Q: How does a binder grip a site where charged side chains and exposed backbone lie beside greasy patches? The target is a bacterial thioredoxin-dependent peroxiredoxin, and the binder is a nanobody.

Target: MAISLKEGDKAIDFTLPVSENESVSLKDFKGKNVILYFYPKDNTPGCTTQAKNFRDHMLKFKELNTEIIGVSKDDLKSHGKFSGEHCLPFRIASDYESDVCEQYGVWEQKSFMGRKYMGITRSTFLIDKEGTIRKIWPEVSVKTHIDEVLKEIKKL

Starting binder: QVQLVESGGGSVQAGGSLRLSCAASGTDLDELQMGWFRQAPGKEREGVAALPPEYDLIYYADSVKGRFTVSLDNAKNTVYLQMNSLKPEDTALYYCAAGKPSTYDTSGIKGFDYWGQGTQVTVSA

Co-folded model of the target and the binder:
């Protein structure tokens, strides 16, 4: 299933756990820009690099009134280990028991060496202070992504 | 421009070991699926071992399971194939390959866009 959301659409609200005692809803971030990013799996090389790149630029995102939320289908135990091991200063929400990835159209059938599996296509949504989608990266290239995201936030 | 350069091939007696290396330039390997393929004379090119973007789906051909190990060193941008307990049937030209992960059904060779020149492995009885 492919992304059907478009720039100008209202972002789909959700509530997802970030820890056993805390959940996050997208509506809680009204008044701030949000980088909502979906990544395939905790502790894989590309996902680790992407998370560390966001971490290493957190001061710039704070200066731009921007919050970062990462989402994957991993459970909270996996997220806790991933976040702790890399000192991630932003929220990682678990879609393990929900369907937010499906609602955003980033949960797709994939193939590897003749084997089919379901996985997240690495995607990022820039959401403005009113909850409107301003930019979509439907298939992220990790190496160039931070610079592209920062450029787009500055246009808001 | 993506380039893949294999090394570490050679001649070895049956039961021996070799370690192939594939150095990549022009891209980072941590966003790509990587694979080793081989082709013996008169045979079709076949998959030997491959690393998906999601590490828990490592592929090995049945004929090499338990003998070969594929691994990735992100710091050196290099993928390795450790080949142990080599048999004469392992004699082939070995290719390193890389491709962008796809949401389409791409299996085997068609899932890999970039290929090295190959390194020869010869296993004598």
């Amino acid at each position: 299933m492919a992304i059907s959301l478009k720039e100008g659409d209202k972002a789909i609200d959700f509530t997802l756990p970030v820890s056993e005692n805390e959940s996050v809803s997208l509506k809680d971030f009204k008044g701030k820009n949000v980088i909502l990013y979906f990544y395939p799996k905790d502790n894989t090389p590309g996902c680790t690099t992407q998370a560390k790149n966001f971490r290493d630029h957190m001061l710039k995102f704070k200066e731009l009134n921007t919050e970062i939320i990462g989402v994957s289908k991993d459970d909270l135990k996996s997220h806790g280990k991933f976040s702790g091991e890399h000192c991630l200063p932003f929220r990682i929400a678990s879609d393990y028991e929900s369907d937010v990835c499906e609602q955003y159209g980033v949960w797709e059938q994939k193939s590897f060496m003749g084997r089919k599996y379901m996985g997240i296509t690495r995607s990022t949504f820039l959401i403005d202070k009113e909850g409107t989608i301003r930019k979509i990266w439907p298939e992220v290239s990790v190496k160039t992504h931070i610079d592209e995201v920062l450029k787009e936030i500055k246009k808001l | 421009q993506v380039q893949l350069v294999e090394s570490g091939g050679g001649s070895v007696q049956a039961g021996g070991s070799l370690r192939l290396s594939c150095a990549a330039s022009g891209t980072d390997l941590d966003e790509l699926q990587m694979g080793w393929f081989r082709q013996a004379p008169g045979k079709e090119r076949e998959g030997v071992a491959a690393l998906p973007p999601e590490y828990d789906l490592i592929y090995y051909a049945d004929s090499v399971k338990g003998r070969f190990t594929v691994s990735l060193d992100n710091a050196k941008n290099t993928v390795y194939l450790q080949m142990n307990s080599l048999k004469p049937e392992d004699t082939a030209l070995y290719y390193c390959a890389a491709g962008k992960p796809s949401t389409y059904d791409t299996s085997g060779i068609k899932g890999f866009d970039y290929w090295g020149q190959g390194t020869q492995v010869t296993v004598s009885a």

A: It has to cover the nonpolar surface while compensating polar groups for the water they lose. All structures and binding outcomes here come from computation, with nothing measured. Numbering is sequential along each chain, not by an antibody scheme.

Q: How does T103D, in CDR3, compare with the starting parent sequence?

A: It probably underperforms. Binder T103 rests against target E108, so an aspartate may bring like charges together. The variant has no reliable predicted pose, leaving that explanation uncertain.

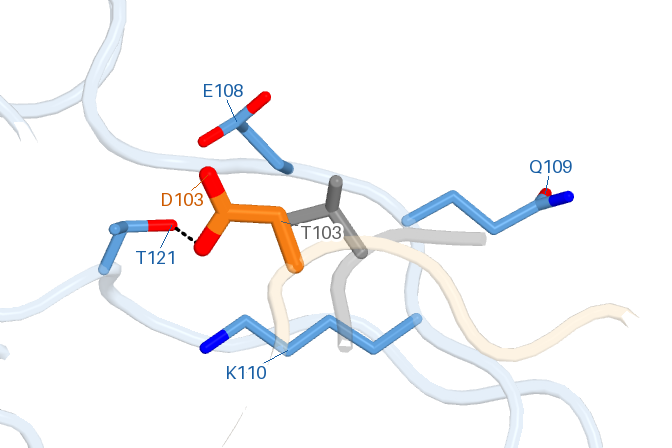
T103D near target E108, Q109 and K110, with the old side chain gray, the new one orange and target residues blue. These views use one predicted model apiece and draw its polar contacts as dashes; the text follows the consensus of the predictions, so the two can differ.

Q: How does P52R, in CDR2, stack up against the parent sequence?

A: Far ahead in predicted binding, so it is carried forward. Both proline and arginine touch target F112. Nearby, binder E54 gains hydrogen bonds to target T44 and the G46 backbone, while CDR1 gives up contacts with target T49, S141 and V142. Replacing the rigid proline may let CDR2 settle more favorably.

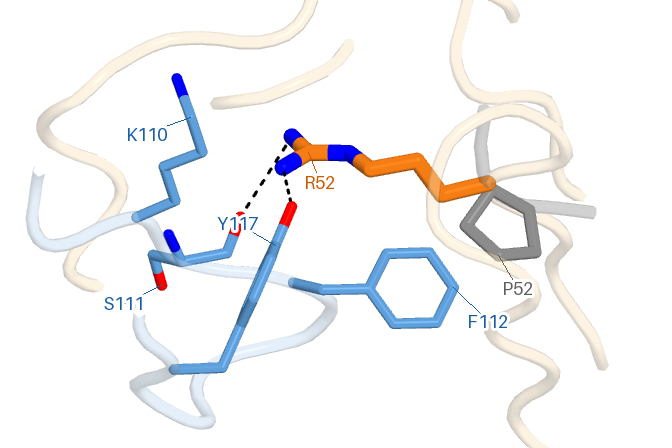
P52R with target K110, S111, F112 and Y117.

Q: Would D30I and E31D in CDR1, with E54D in CDR2, outcompete the parent sequence?

A: Yes, plausibly, and this becomes the parent sequence. Binder I30 covers target G46 as well as P45, a surface suited to a nonpolar side chain. D31 keeps the hydrogen bond to the target's V142 backbone and adds contact with S141. The shorter D54 retains bonds to target T44, G46 and R122, though not C47, and binder D56 gains a salt bridge with target K41. No single mutation can take the credit.

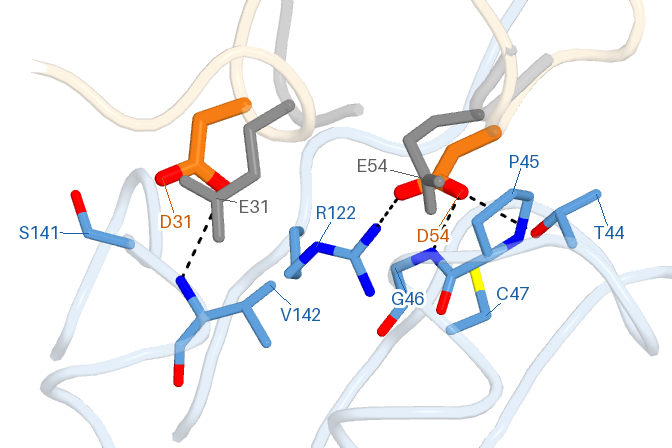
E54D and E31D with target T44, G46, R122, S141 and V142.

Q: With Y104R, T106L and S107D in CDR3, does the binder become less sticky?

A: No, it is predicted to be about equally sticky, and the parent sequence stays. Binder R104 picks up a backbone hydrogen bond to target S111 while D105 loses one, possibly an even trade. L106 and D107 only graze the target.

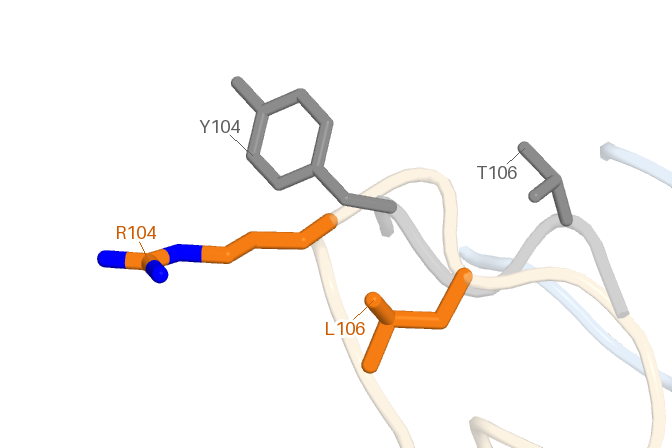
T106L and Y104R, with no target residue close enough to draw.

Q: Assuming S107D alone were built, would it beat the parent sequence?

A: Probably not; they would be even. The serine has no stable contact and the aspartate merely brushes target G114, so the charge seems to have little to act on.

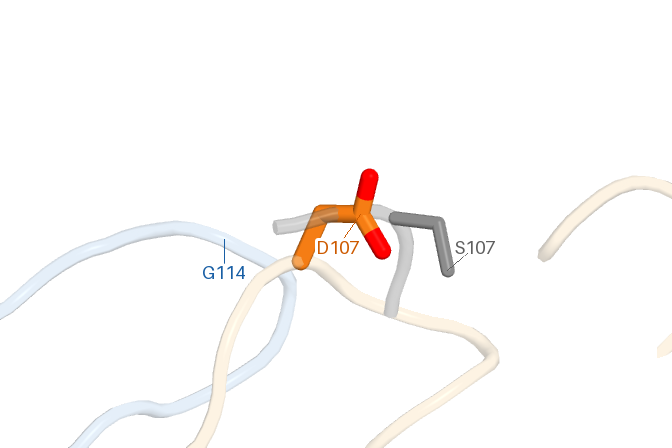
S107D with target G114.

Q: Consider T106L, S107D and D113A, all in CDR3. Do they raise, lower or preserve binding?

A: They preserve it, by prediction. Binder L106 skims target S111 and G114, while positions 107 and 113 make no lasting contact before or after.

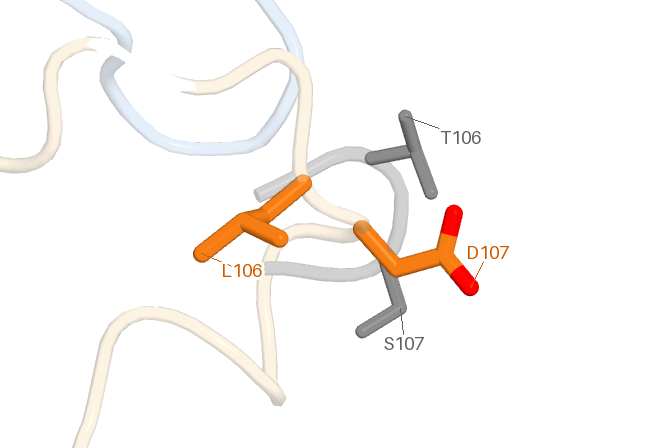
T106L and S107D, with no target residue near enough to show.

Q: How do I30T, L57I and S102T, one in each CDR, affect the binder?

A: It probably underperforms the parent sequence. The smaller, more polar T30 keeps target P45 but loses G46, while I57 touches target F112 and Y117 as leucine does. Binder D31 loses its bond to target V142, and D56 its bridge to K41. New hydrogen bonds, including one between the backbones of binder T102 and target S111, apparently do not compensate.

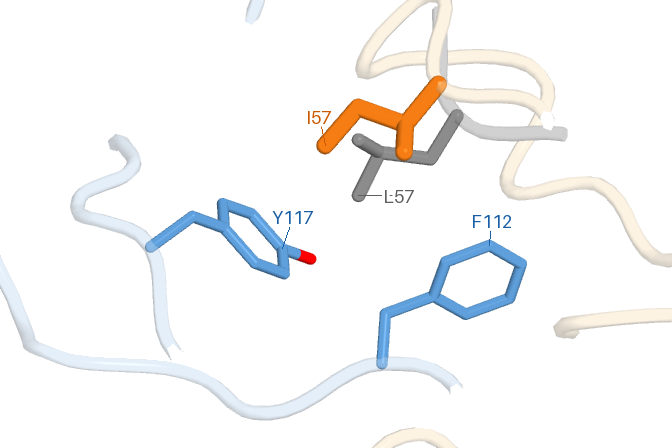
L57I with target F112 and Y117.

Q: Where do Y104R, T106L and D113A stand against the parent sequence?

A: Roughly level in the predictions. Binder L106 makes a backbone hydrogen bond to target S111, which needs no particular side chain, and R104 and A113 have no firm contact.

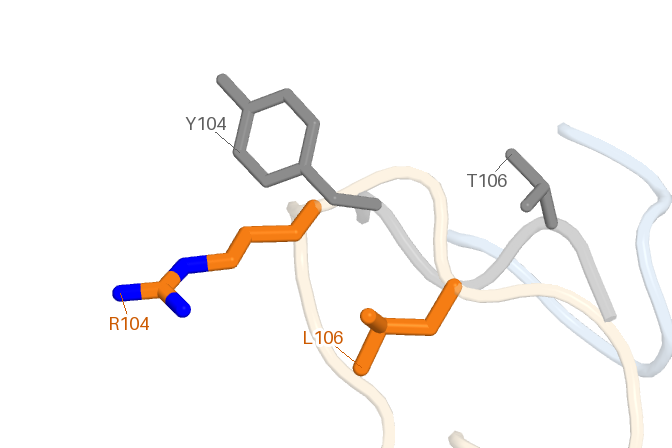
T106L and Y104R, with the old binder laid onto the new pose and no target residue close enough to draw.

Q: Would L51I and Y59R in CDR2, with S102K in CDR3, outcompete the parent sequence?

A: No, plausibly they would lose. Binder R59 still lies against target F112 and M113, but it replaces an aromatic ring with a positive charge near target R115. That repulsion may outweigh the backbone bond K102 gains with target S111. Position 51 hardly touches target F112 either way.

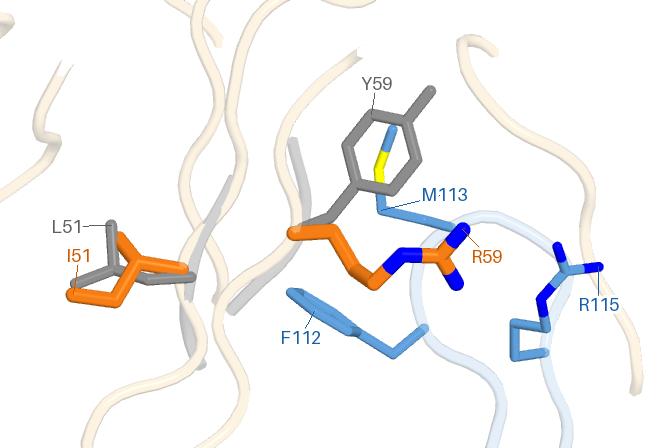
Y59R and L51I with target F112, M113 and R115.

Q: Do R52I, D54E and Y55I, all in CDR2, make the binder less sticky?

A: Yes, it is predicted to be far less sticky. Binder Y55 spans target P40, K110, Y117 and G119 and hydrogen-bonds to the I120 backbone; isoleucine reaches only K41 and Y117. E54 keeps the bridge to target R122 but loses G46 and C47, and D56 loses K41. I52 still touches target F112. Glutamate at 54 also appears in the favorable P52R variant, so it is unlikely to explain the whole drop.

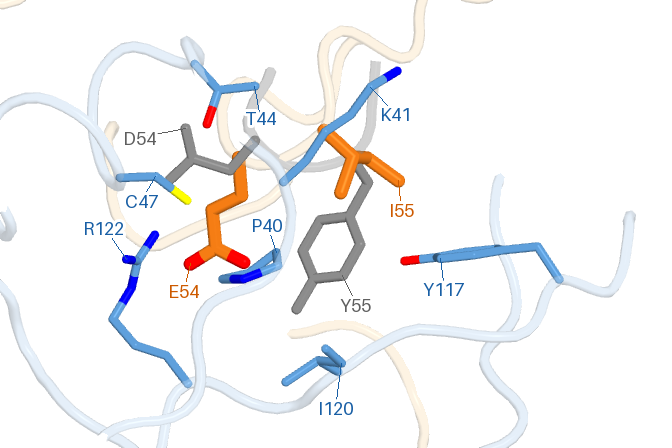
D54E and Y55I with target P40, K41, T44, Y117, I120 and R122.

Q: If D56G in CDR2 were built with Y104R and T106L, would it beat the parent sequence?

A: Probably not; it would fall short. Glycine cannot form the salt bridge to target K41, and binder D54 loses its hydrogen bonds to target T44 and G46, although R52 gains others. The two CDR3 mutations appear in earlier neutral trials, which points to D56G.

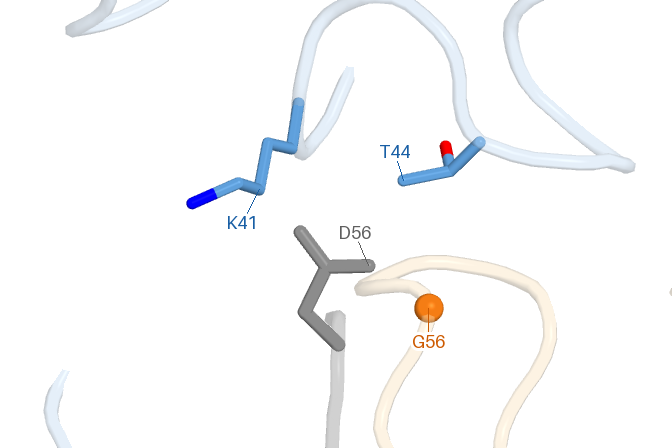
D56G with target K41 and T44.

Q: Consider D28T, Y55S and T106R, one per CDR. What happens to binding?

A: It is predicted to fall. Binder T28 lacks the charge to bridge to target K143, and S55 is too small to fill the tyrosine's place, only grazing target K41 and Y117. The bridge from binder D56 to K41 also goes, and R106 finds no partner.

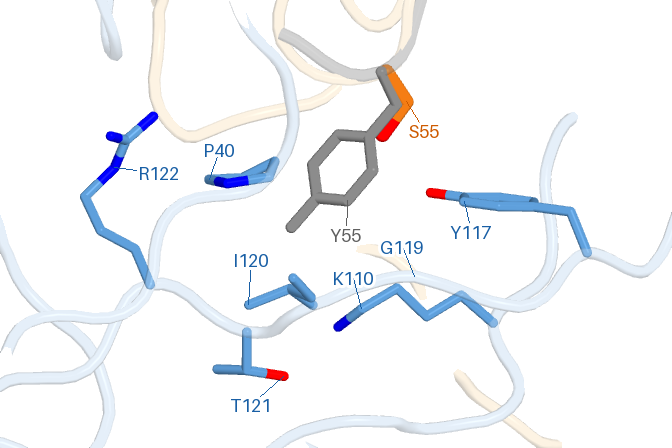
Y55S with target P40, K110, Y117, G119 and I120.

Q: How does F112K, in the binder's CDR3, compare with the parent sequence?

A: It probably underperforms. The binder's phenylalanine sits against target M113, whereas lysine makes no steady contact. As this is a lone mutation, it suggests that the methionine favors a large nonpolar neighbor. Binder D105 also loses its bond to target S111.

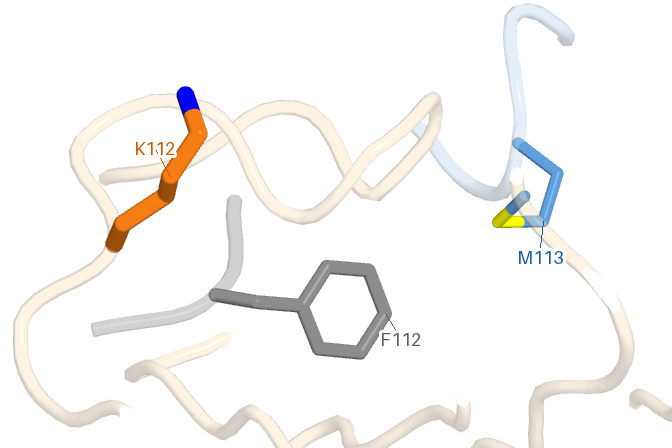
Binder F112K with target M113.

Q: How does I30L in CDR1, with P53V and Y55F in CDR2, stack up?

A: Far behind the parent sequence in predicted binding. Binder F55 keeps the ring's packing but, lacking a hydroxyl, loses the bond to the target's I120 backbone. L30 loses target G46, D31 trades its V142 bond for one to S141, and V53 touches P45 as proline does. The Y55S trial loses the I120 bond too yet falls less, so I30L or P53V may contribute.

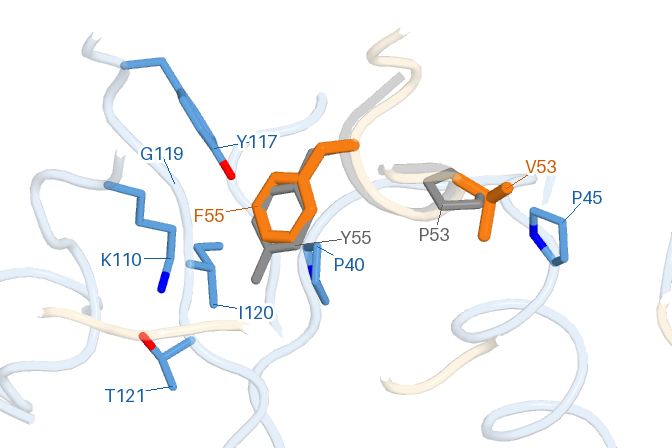
Y55F and P53V with target P40, P45, K110, Y117 and I120.

Q: Would D28Q and D31M in CDR1, with F112V in CDR3, outcompete the parent sequence?

A: No, plausibly they would lose. Binder Q28 touches target K143 without a salt bridge, and M31 touches S141 without bonding to the V142 backbone. The binder's V112 loses target M113, probably because it is too short. Any of these could matter.

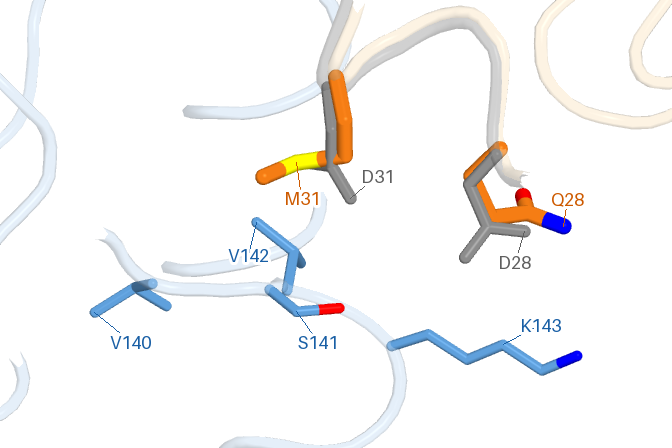
D31M and D28Q with target S141, V142 and K143.

Q: Which design is best overall?

A: The one carrying D30I, E31D, P52R and E54D, predicted to bind far better than the start.

Final binder: QVQLVESGGGSVQAGGSLRLSCAASGTDLIDLQMGWFRQAPGKEREGVAALRPDYDLIYYADSVKGRFTVSLDNAKNTVYLQMNSLKPEDTALYYCAAGKPSTYDTSGIKGFDYWGQGTQVTVSA

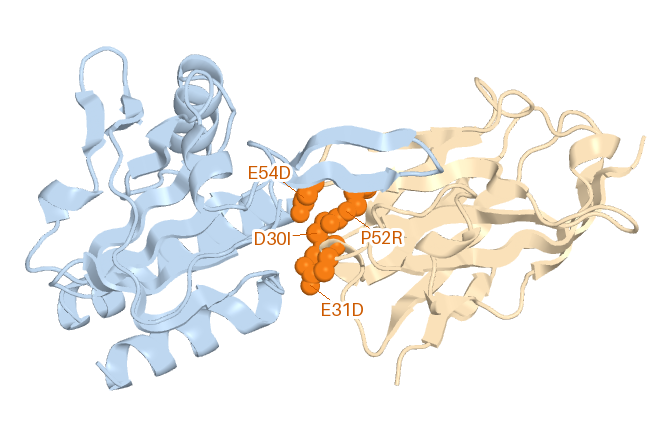
The final complex, with the target pale blue, the binder pale orange and side chains that differ from the start as orange spheres.

Q: What does this target want from a binder?

A: The predictions favor an interface centered on CDR2: arginine over proline at 52, D54 facing target T44, G46 and R122, tyrosine at 55 to pack and bond to I120, and D56 opposite K41. In CDR1 they favor D28 for target K143, I30 over P45 and G46, and D31 at the V142 backbone. Binder Y59 and F112 give target M113 aromatic cover. Much of this rests on combined mutations, so individual contributions are uncertain.

Binder positions 104, 106, 107 and 113 tolerate the changes tried in the neutral trials, without gain. The predictions argue against removing the acids that face target lysines, replacing the aromatics at 55, 59 and 112, or placing like charges beside target E108 or R115.